Q: The surface in question is a largely helical, acid-rich face of acyl carrier protein from Gammaproteobacteria, together with an adjoining loop. An antibody Fv is designed to cover it.

The target sequence is: MPDYQTCVDYILRVLESHNRGTRPLGEATDLVADIGLSSLQVMELIEKLEDHFDISIPLNILPDITTIGDLAARLRDLDG

The starting Fv is: VH: QVQLQQSGADLVRPGASVKLSCTASGFNSISNLIHWVKQRPEQGLEWIGRIDTDEGSTKYAPKFQDKATLTADTSSNTAYLQLSSLTSEDTAVYYCGRNAYTHSWGQGTTLTVSS VL: DIVMTQSQKLMSTSVGDRVSITCKASQIDEHPLAWYQQKPGQSPKPLIYLASIRITGVPDRFTGSGSGTDFTLTINNVQSDDLADYFCLQKEGRLKTFGAGTKLELK

A model of the two together, with the target as the first chain:
């Protein structure tokens, strides 16, 4: 599994193409509150990340994930 | 938000190859995955594989690894499913979809393999 | 590989009934189970994801439940419009695995 910063950088790249606002994105950015992702869009992001990193993300962690950094830390920890 | 338009029905002979298309519009930028599914008449659904149209990577179900080839043309937002060495077992409706969990699929392409 | 088993291929019911369609995974998977509905001549449509969350527009008489290896789609107060094939879907890593389907019909 890539390190934390590699995960952050990829998540940022995926979300920047979707982000229509003027607010800069960073690891502290809230996926729902700041970017406005719906629950379905979060699921699409999860599938994209699983596919890119060739891992399986257990979705019981979703309630604990709020920010880009939260997601990146969980991806790093999966040792997939 | 994503609309998927699939190529029309095709009738082909055994032993040939065919290339089915799936064009996306109203594109959601979070995911560029296109999944392909096979459904034989009055049978269940079989996942063939998926392609990431942005990164070009592919993954196949083991059953289809020697049968199917997935490609994409990013300039036209089109994904392709190529099926080789066709037999009557390949007669089916083929669907494309953006996300297997949450989106309706394209309208389907009927492939008939007959002598 | 995960095998998804829908033990009932055909279920007969009456309008107003409650039916439960089951799906069993061959091994525990922490990934969400999804349910699809397919009416004759139509493409499959999503109903439920994450085992229990309804897709927008799906009537609340459709409920999903279960975890681990045992999952259930329940249809309360069955309507004639609910007559369709129902498929479960789960993934293992990047692979997607469908159940064989359960056809729901009127008696």
């Amino acid at each position: 599994m890539p390190d934390y910063q590699t995960c952050v950088d990829y998540i940022l790249r995926v979300l920047e193409s979707h982000n229509r606002g003027t607010r800069p994105l960073g690891e502290a950015t809230d996926l729902v509150a700041d970017i406005g992702l719906s629950s379905l869009q979060v699921m699409e992001l999860i599938e994209k990340l699983e596919d890119h990193f060739d891992i399986s993300i257990p979705l019981n962690i979703l309630p604990d994930i709020t920010t880009i950094g939260d997601l990146a830390a969980r991806l790093r920890d999966l040792d997939g | 938000q994503v609309q998927l338009q699939q190529s029309g029905a095709d009738l082909v002979r055994p032993g040939a190859s065919v290339k089915l298309s799936c064009t996306a519009s109203g594109f959601n930028s979070i995911s560029n995955l296109i999944h392909w599914v096979k459904q034989r008449p009055e049978q269940g659904l079989e996942w063939i594989g998926r392609i990431d149209t942005d990164e070009g990577s592919t993954k196949y179900a083991p059953k289809f690894q020697d049968k199917a080839t997935l490609t994409a043309d990013t300039s036209s937002n089109t994904a392709y499913l190529q099926l080789s060495s066709l037999t009557s077992e390949d007669t089916a409706v083929y669907y494309c979809g953006r996300n297997a969990y949450t989106h309706s699929w394209g309208q389907g392409t009927t492939l008939t393999v007959s002598s | 590989d995960i095998v998804m088993t829908q033990s009932q291929k055909l279920m007969s019911t009456s309008v107003g009934d409650r039916v439960s369609i089951t799906c069993k995974a061959s091994q525990i998977d922490e990934h969400p189970l999804a349910w699809y509905q397919q009416k004759p001549g139509q493409s499959p449509k999503p109903l439920i994801y994450l085992a229990s969350i309804r897709i927008t527009g799906v009537p609340d008489r459709f409920t999903g439940s279960g975890s681990g290896t045992d999952f259930t789609l329940t249809i309360n107060n069955v309507q004639s419009d609910d007559l369709a094939d129902y498929f479960c879907l789960q993934k293992e890593g990047r692979l997607k695995t469908f159940g064989a389907g359960t056809k729901l019909e009127l008696k």

How do the two meet?

A: Numbering runs sequentially along each chain. Binder residues carry HC for the heavy chain or LC for the light chain, and unprefixed residues are the target's. HC lies across the helix bearing E44, E47, K48 and D51, while LC meets that helix and the loop around D54 and S56. All structures and shifts in binding described here are computed, and none is confirmed by measurement.

Q: Taking the best design so far as the parent sequence, what does HC I30T do?

A: Predicted affinity stays about the same, and the change is not kept. Threonine retains isoleucine's contacts with H18, L37, Q41 and L45 and adds hydrogen bonds to the Q41 and L45 backbone. However, HC H103 loses E44, which may offset the gain.

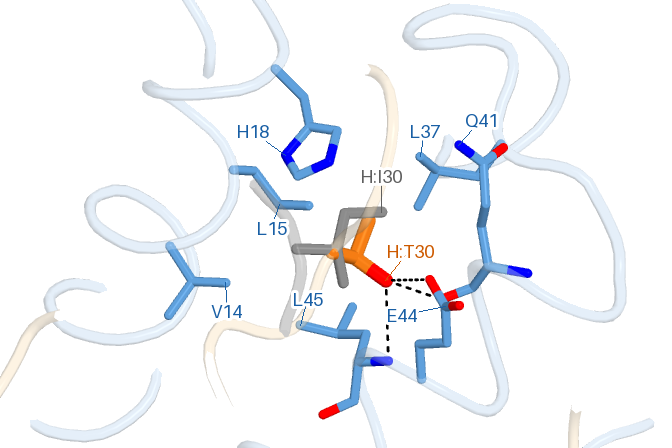
HC I30T is shown near H18, L37, Q41 and L45, with the old side chain gray, the new one orange and target residues blue. Each close-up shows one of several predicted models, with close polar atoms joined by dashes; only those that persist from model to model count as bonds in the text.

Q: What about HC L33R with LC L50P?

A: Predicted affinity is essentially level, so the parent sequence stays. Arginine forms salt bridges with E47 and D51, where leucine simply rested against them. Meanwhile, the proline keeps L59 but gives up M43, and HC H35 loses its hydrogen bond to E47. Gains and losses plausibly cancel.

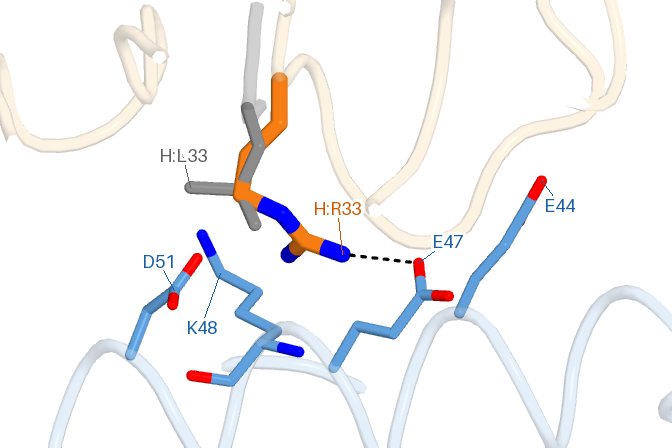
HC L33R is shown with E44, E47, K48 and D51.

Q: How does HC S31D/S57K fare?

A: Predicted affinity increases greatly, and this mutant becomes the parent sequence. In CDR-H2, lysine lies against D51, which serine only grazed, and a positive charge should suit that acidic patch. The aspartate in CDR-H1 sits close to E44, normally an unfavorable pairing. Elsewhere, HC N99 gains a hydrogen bond to E44, and LC K91 to the I57 backbone. Neither change is tried alone, so the credit cannot be divided.

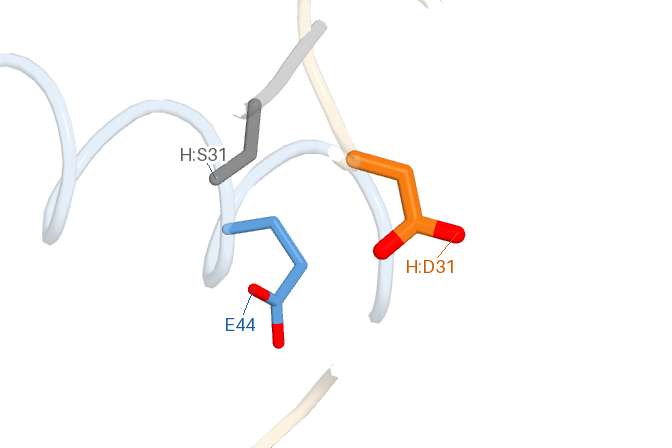
HC S31D is shown beside E44.

Q: And HC N99Y together with LC L50Y?

A: There is a large decrease in predicted affinity, and both are dropped. HC Y99 loses asparagine's hydrogen bond to E44 and only skims E47, while LC Y50 meets L59 where leucine met M43. LC Y49 also leaves L40. The rings may be too bulky for these sites.

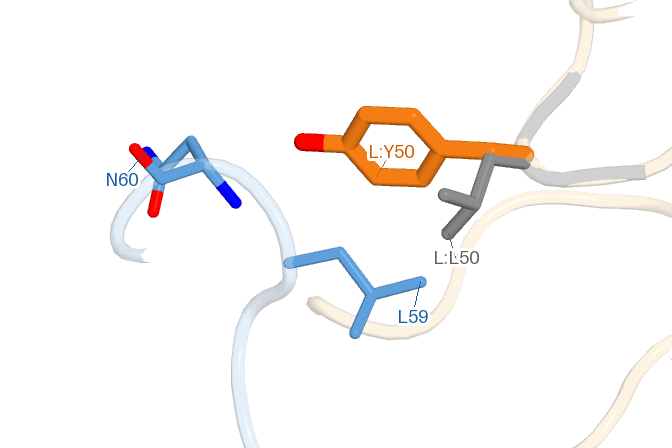
LC L50Y is shown near L59 and N60, with the old binder laid onto the new pose.

Q: What happens with LC K96L?

A: Predicted affinity decreases, so lysine stays. It forms a salt bridge from CDR-L3 to E47, whereas leucine finds no lasting contact. This suggests that E47 needs a polar partner here.

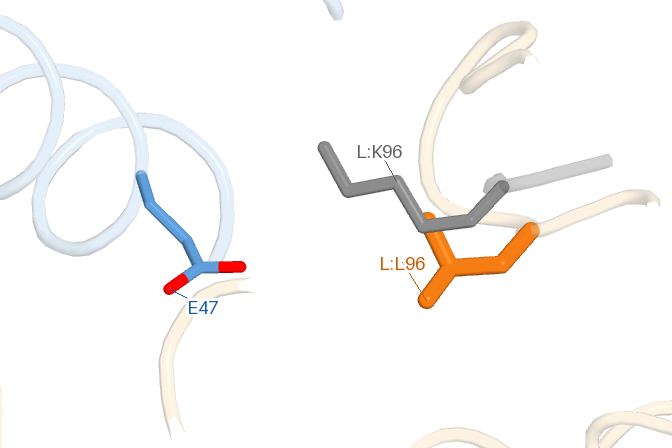
LC K96L is shown with E47.

Q: What of HC A100V with LC E30R/K96Y?

A: This mutant leaves predicted affinity about where it was and is not adopted. HC V100 loses alanine's faint touch on E47, and LC R30 has less contact with N60 than glutamate did. LC Y96 replaces the salt bridge to E47 with a hydrogen bond and close packing. Tyrosine may therefore supply what leucine cannot, though the accompanying changes blur the comparison.

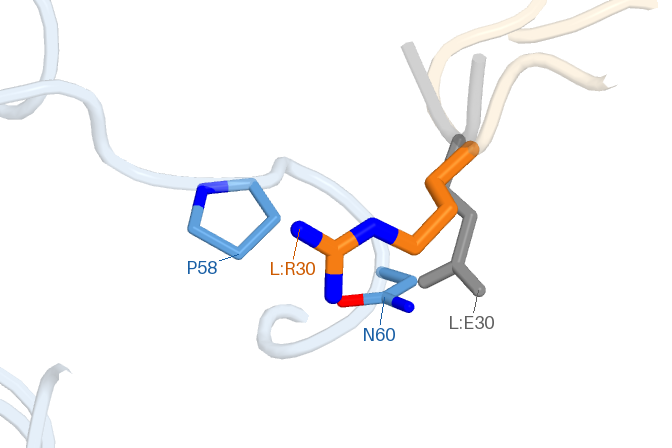
LC E30R is shown near P58 and N60.

Q: How about LC L50V/K91P?

A: Predicted affinity decreases sharply, and the parent sequence stands. LC K91 forms a salt bridge with E50, bonds to the I57 backbone and leans on L59. Proline, with neither charge nor a hydrogen-bond donor, does none of this. That is a likely cause, although the valine also trades M43 for L59.

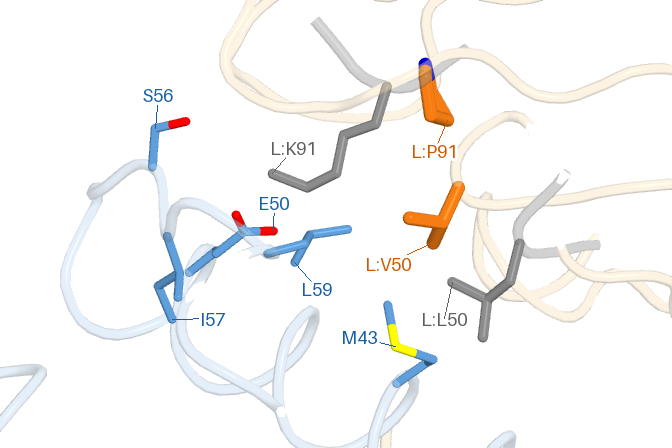
LC L50V/K91P is shown with M43, E50, I57 and L59.

Q: What comes of HC R50D/E55Y with LC R94I?

A: A steep decrease in predicted affinity rules them out. HC R50's salt bridges to E50 and D51 give way to an aspartate facing D51's like charge. LC R94's bridges to D51 and D54 vanish with isoleucine. HC Y55 turns to R13, abandoning glutamate's hydrogen bonds to Y10 and H52. Removing positive charge opposite so many acids probably contributes.

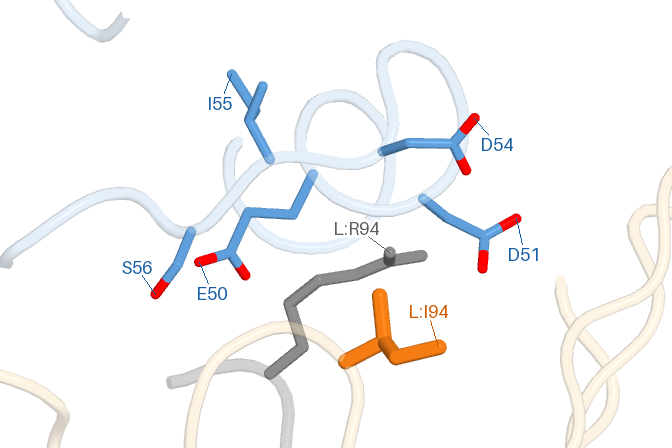
LC R94I is shown with E50, D51, D54, I55 and S56.

Q: And HC N99S?

A: Predicted affinity increases, and the change enters the parent sequence. Local contacts do not explain it, since this CDR-H3 serine only brushes E44, to which asparagine was hydrogen-bonded. Farther away, HC D54 gains a salt bridge to R13, and HC E55 and HC K57 settle against H52. A smaller residue may let the heavy chain seat better.

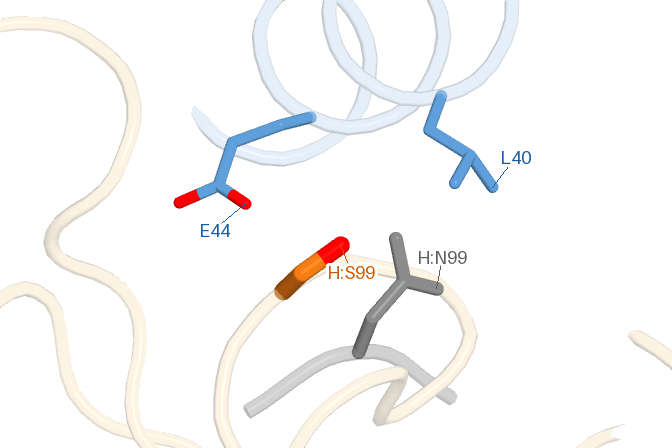
HC N99S is shown near L40 and E44.

Q: What does HC N32V/L33I/Y101L do?

A: It brings an increase in predicted affinity and becomes the parent sequence. HC V32 rests against K48 instead of hydrogen-bonding to it, HC I33 keeps E47 and K48 but loses E44, and HC L101 gives up tyrosine's contacts with L40 and M43. The benefit may be indirect, as HC E55 gains a salt bridge to K48 and HC K57 bonds to the H52 backbone. No single change can be credited.

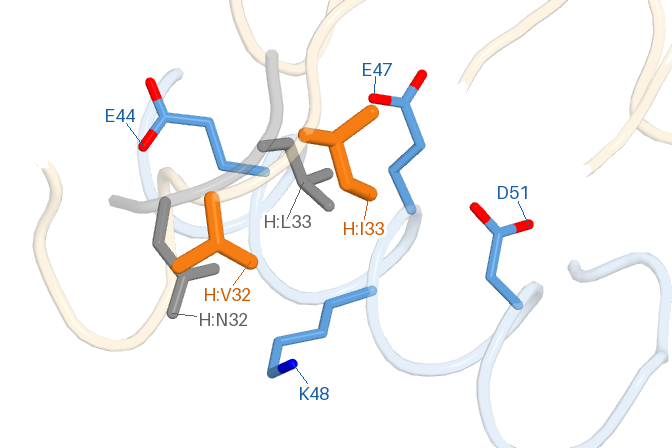
HC N32V/L33I is shown with E44, E47, K48 and D51.

Q: How does HC H103G with LC H31I/R94G compare?

A: Predicted affinity decreases, and none is kept. HC G103 loses histidine's hydrogen bond to E44, LC I31 loses contact with P58 and the L59 backbone, and LC G94 cannot form arginine's salt bridges to D51 and D54. Any of these losses could matter.

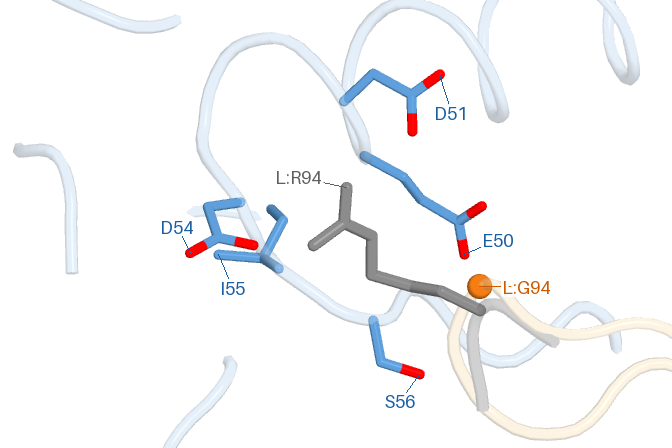
LC R94G is shown near E50, D51, D54 and S56.

Q: What about HC H35N/K57R with LC Y49F?

A: Little happens to predicted affinity, and the parent sequence is retained. Asparagine preserves the hydrogen bond to E47, as arginine does to the H52 backbone. Phenylalanine loses the hydroxyl's bond to S39 but still covers S39, L40 and M43, suggesting that the ring matters most at this framework position.

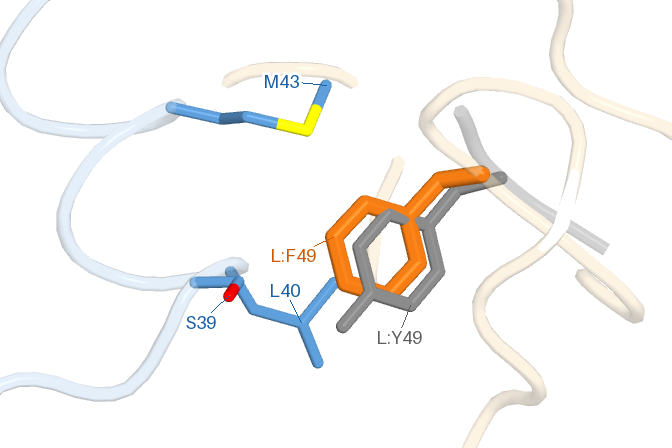
LC Y49F is shown with S39, L40 and M43.

Q: And HC D54W/A100W with LC K91N?

A: The decrease in predicted affinity is large, so the mutant is set aside. HC W100 reaches M43, E47 and L59, covering more than alanine did. But HC W54 loses aspartate's salt bridge to K48, and LC N91 loses lysine's hold on E50, I57 and L59. The added bulk apparently cannot replace those charge pairs, and may itself disturb the fit.

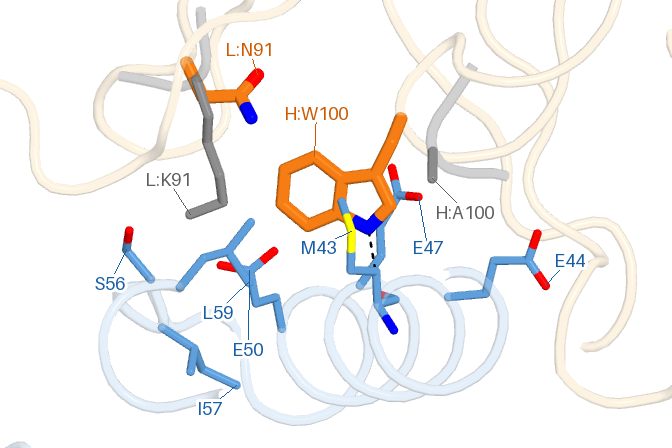
HC A100W and LC K91N are shown with M43, E47, E50, I57 and L59.

Q: What happens with HC I30Y and LC R94Y?

A: Predicted affinity decreases, and neither carries forward. HC Y30 extends beyond isoleucine's H18 and Q41 contacts to V14, L15, L37, E44 and L45. LC Y94, however, merely grazes S56 and lacks the bridges to D51 and D54. The lost charge may outweigh the broader packing.

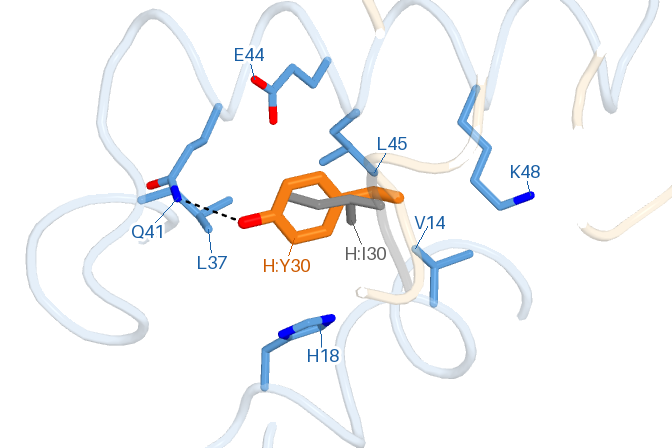
HC I30Y is shown among V14, H18, L37, Q41, E44 and L45.

Q: How about HC S29G/E55D with LC Y49N?

A: Predicted affinity decreases markedly, leaving the parent sequence in place. Glycine removes serine's hydrogen bonds to S17, H18 and the V14 backbone. The shorter HC D55 keeps H52 but loses Y10 and K48 and sits near the acidic D51. LC N49 loses the ring's contacts with S39, L40 and M43. The cost may be spread over all these sites.

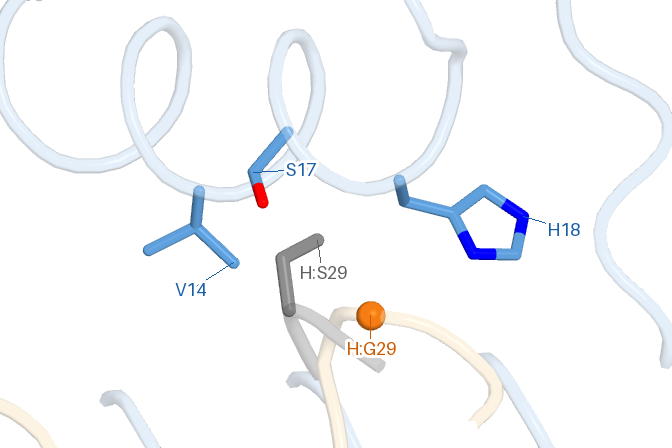
HC S29G is shown with V14, S17 and H18.

Q: What does HC E55F do?

A: It decreases predicted affinity and is not kept. Glutamate hydrogen-bonds to Y10 and H52 and pairs with K48, whereas phenylalanine only lies against R13. A nonpolar ring seems a poor substitute in that polar network.

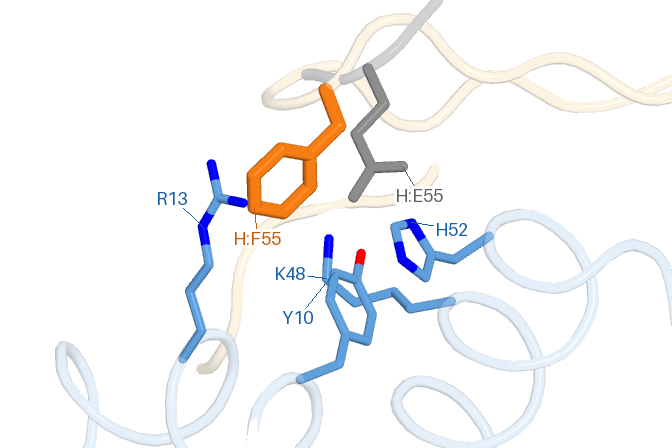
HC E55F is shown with Y10, R13, K48 and H52.

Q: And HC E55R?

A: Predicted affinity decreases greatly, so glutamate stays. Arginine hardly reaches Y10 and loses K48 and H52, while HC S29 loses its hydrogen bonds too. Repulsion from K48 may explain why reversing the charge costs more than removing it.

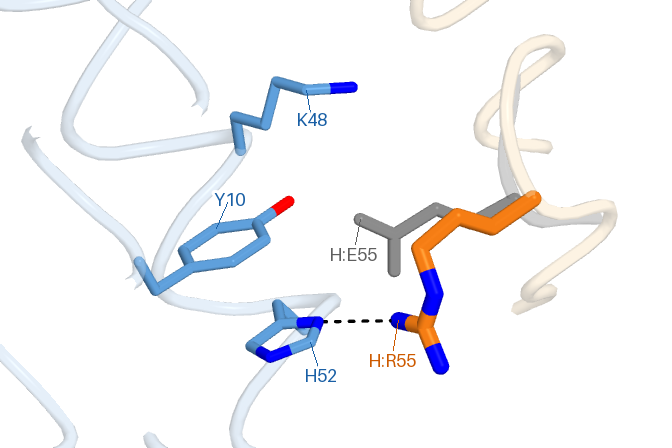
HC E55R is shown with Y10, K48 and H52.

Q: Which design is best overall?

A: The mutant carrying HC S31D/N32V/L33I/S57K/N99S/Y101L, with LC unchanged. Its predicted affinity is far above that of the starting Fv, and its interface is modelled with confidence.

Its sequence is: VH: QVQLQQSGADLVRPGASVKLSCTASGFNSIDVIIHWVKQRPEQGLEWIGRIDTDEGKTKYAPKFQDKATLTADTSSNTAYLQLSSLTSEDTAVYYCGRSALTHSWGQGTTLTVSS VL: DIVMTQSQKLMSTSVGDRVSITCKASQIDEHPLAWYQQKPGQSPKPLIYLASIRITGVPDRFTGSGSGTDFTLTINNVQSDDLADYFCLQKEGRLKTFGAGTKLELK

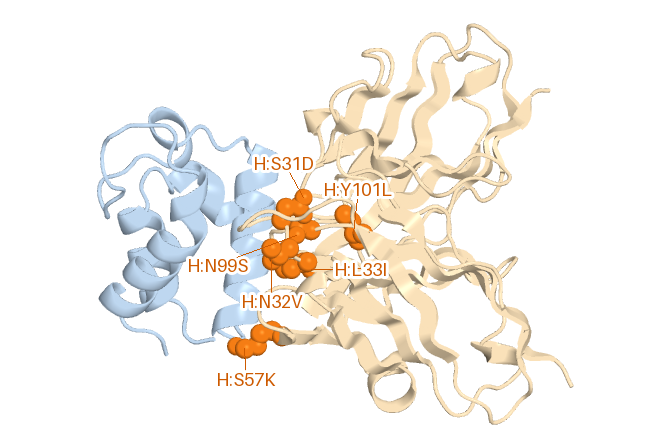
The whole final complex is shown with the target pale blue, the binder pale orange and side chains that differ from the start as orange spheres.

Q: What does this target want from a binder?

A: The predictions favor positive side chains facing E47, E50, D51 and D54, supplied by HC R50, LC K91, LC R94 and LC K96. Only LC K96 is changed in isolation, and a hydrogen-bonding tyrosine may also serve there. Around K48 the preference turns to acids, especially HC E55, which also reaches Y10 and H52.

They also favor a small serine at HC 99. On the weaker evidence of combined changes, they favor a long basic residue at HC 57 alongside aspartate at HC 31, branched hydrophobic residues at HC 32 and HC 33, a hydroxyl at HC 29, and an aromatic ring at LC 49 over L40 and M43.

Predicted affinity suffers with a ring or positive charge at HC 55 or a leucine at LC 96, and in mutants that give up salt bridges to the acidic patch, even when a large aromatic adds contact elsewhere.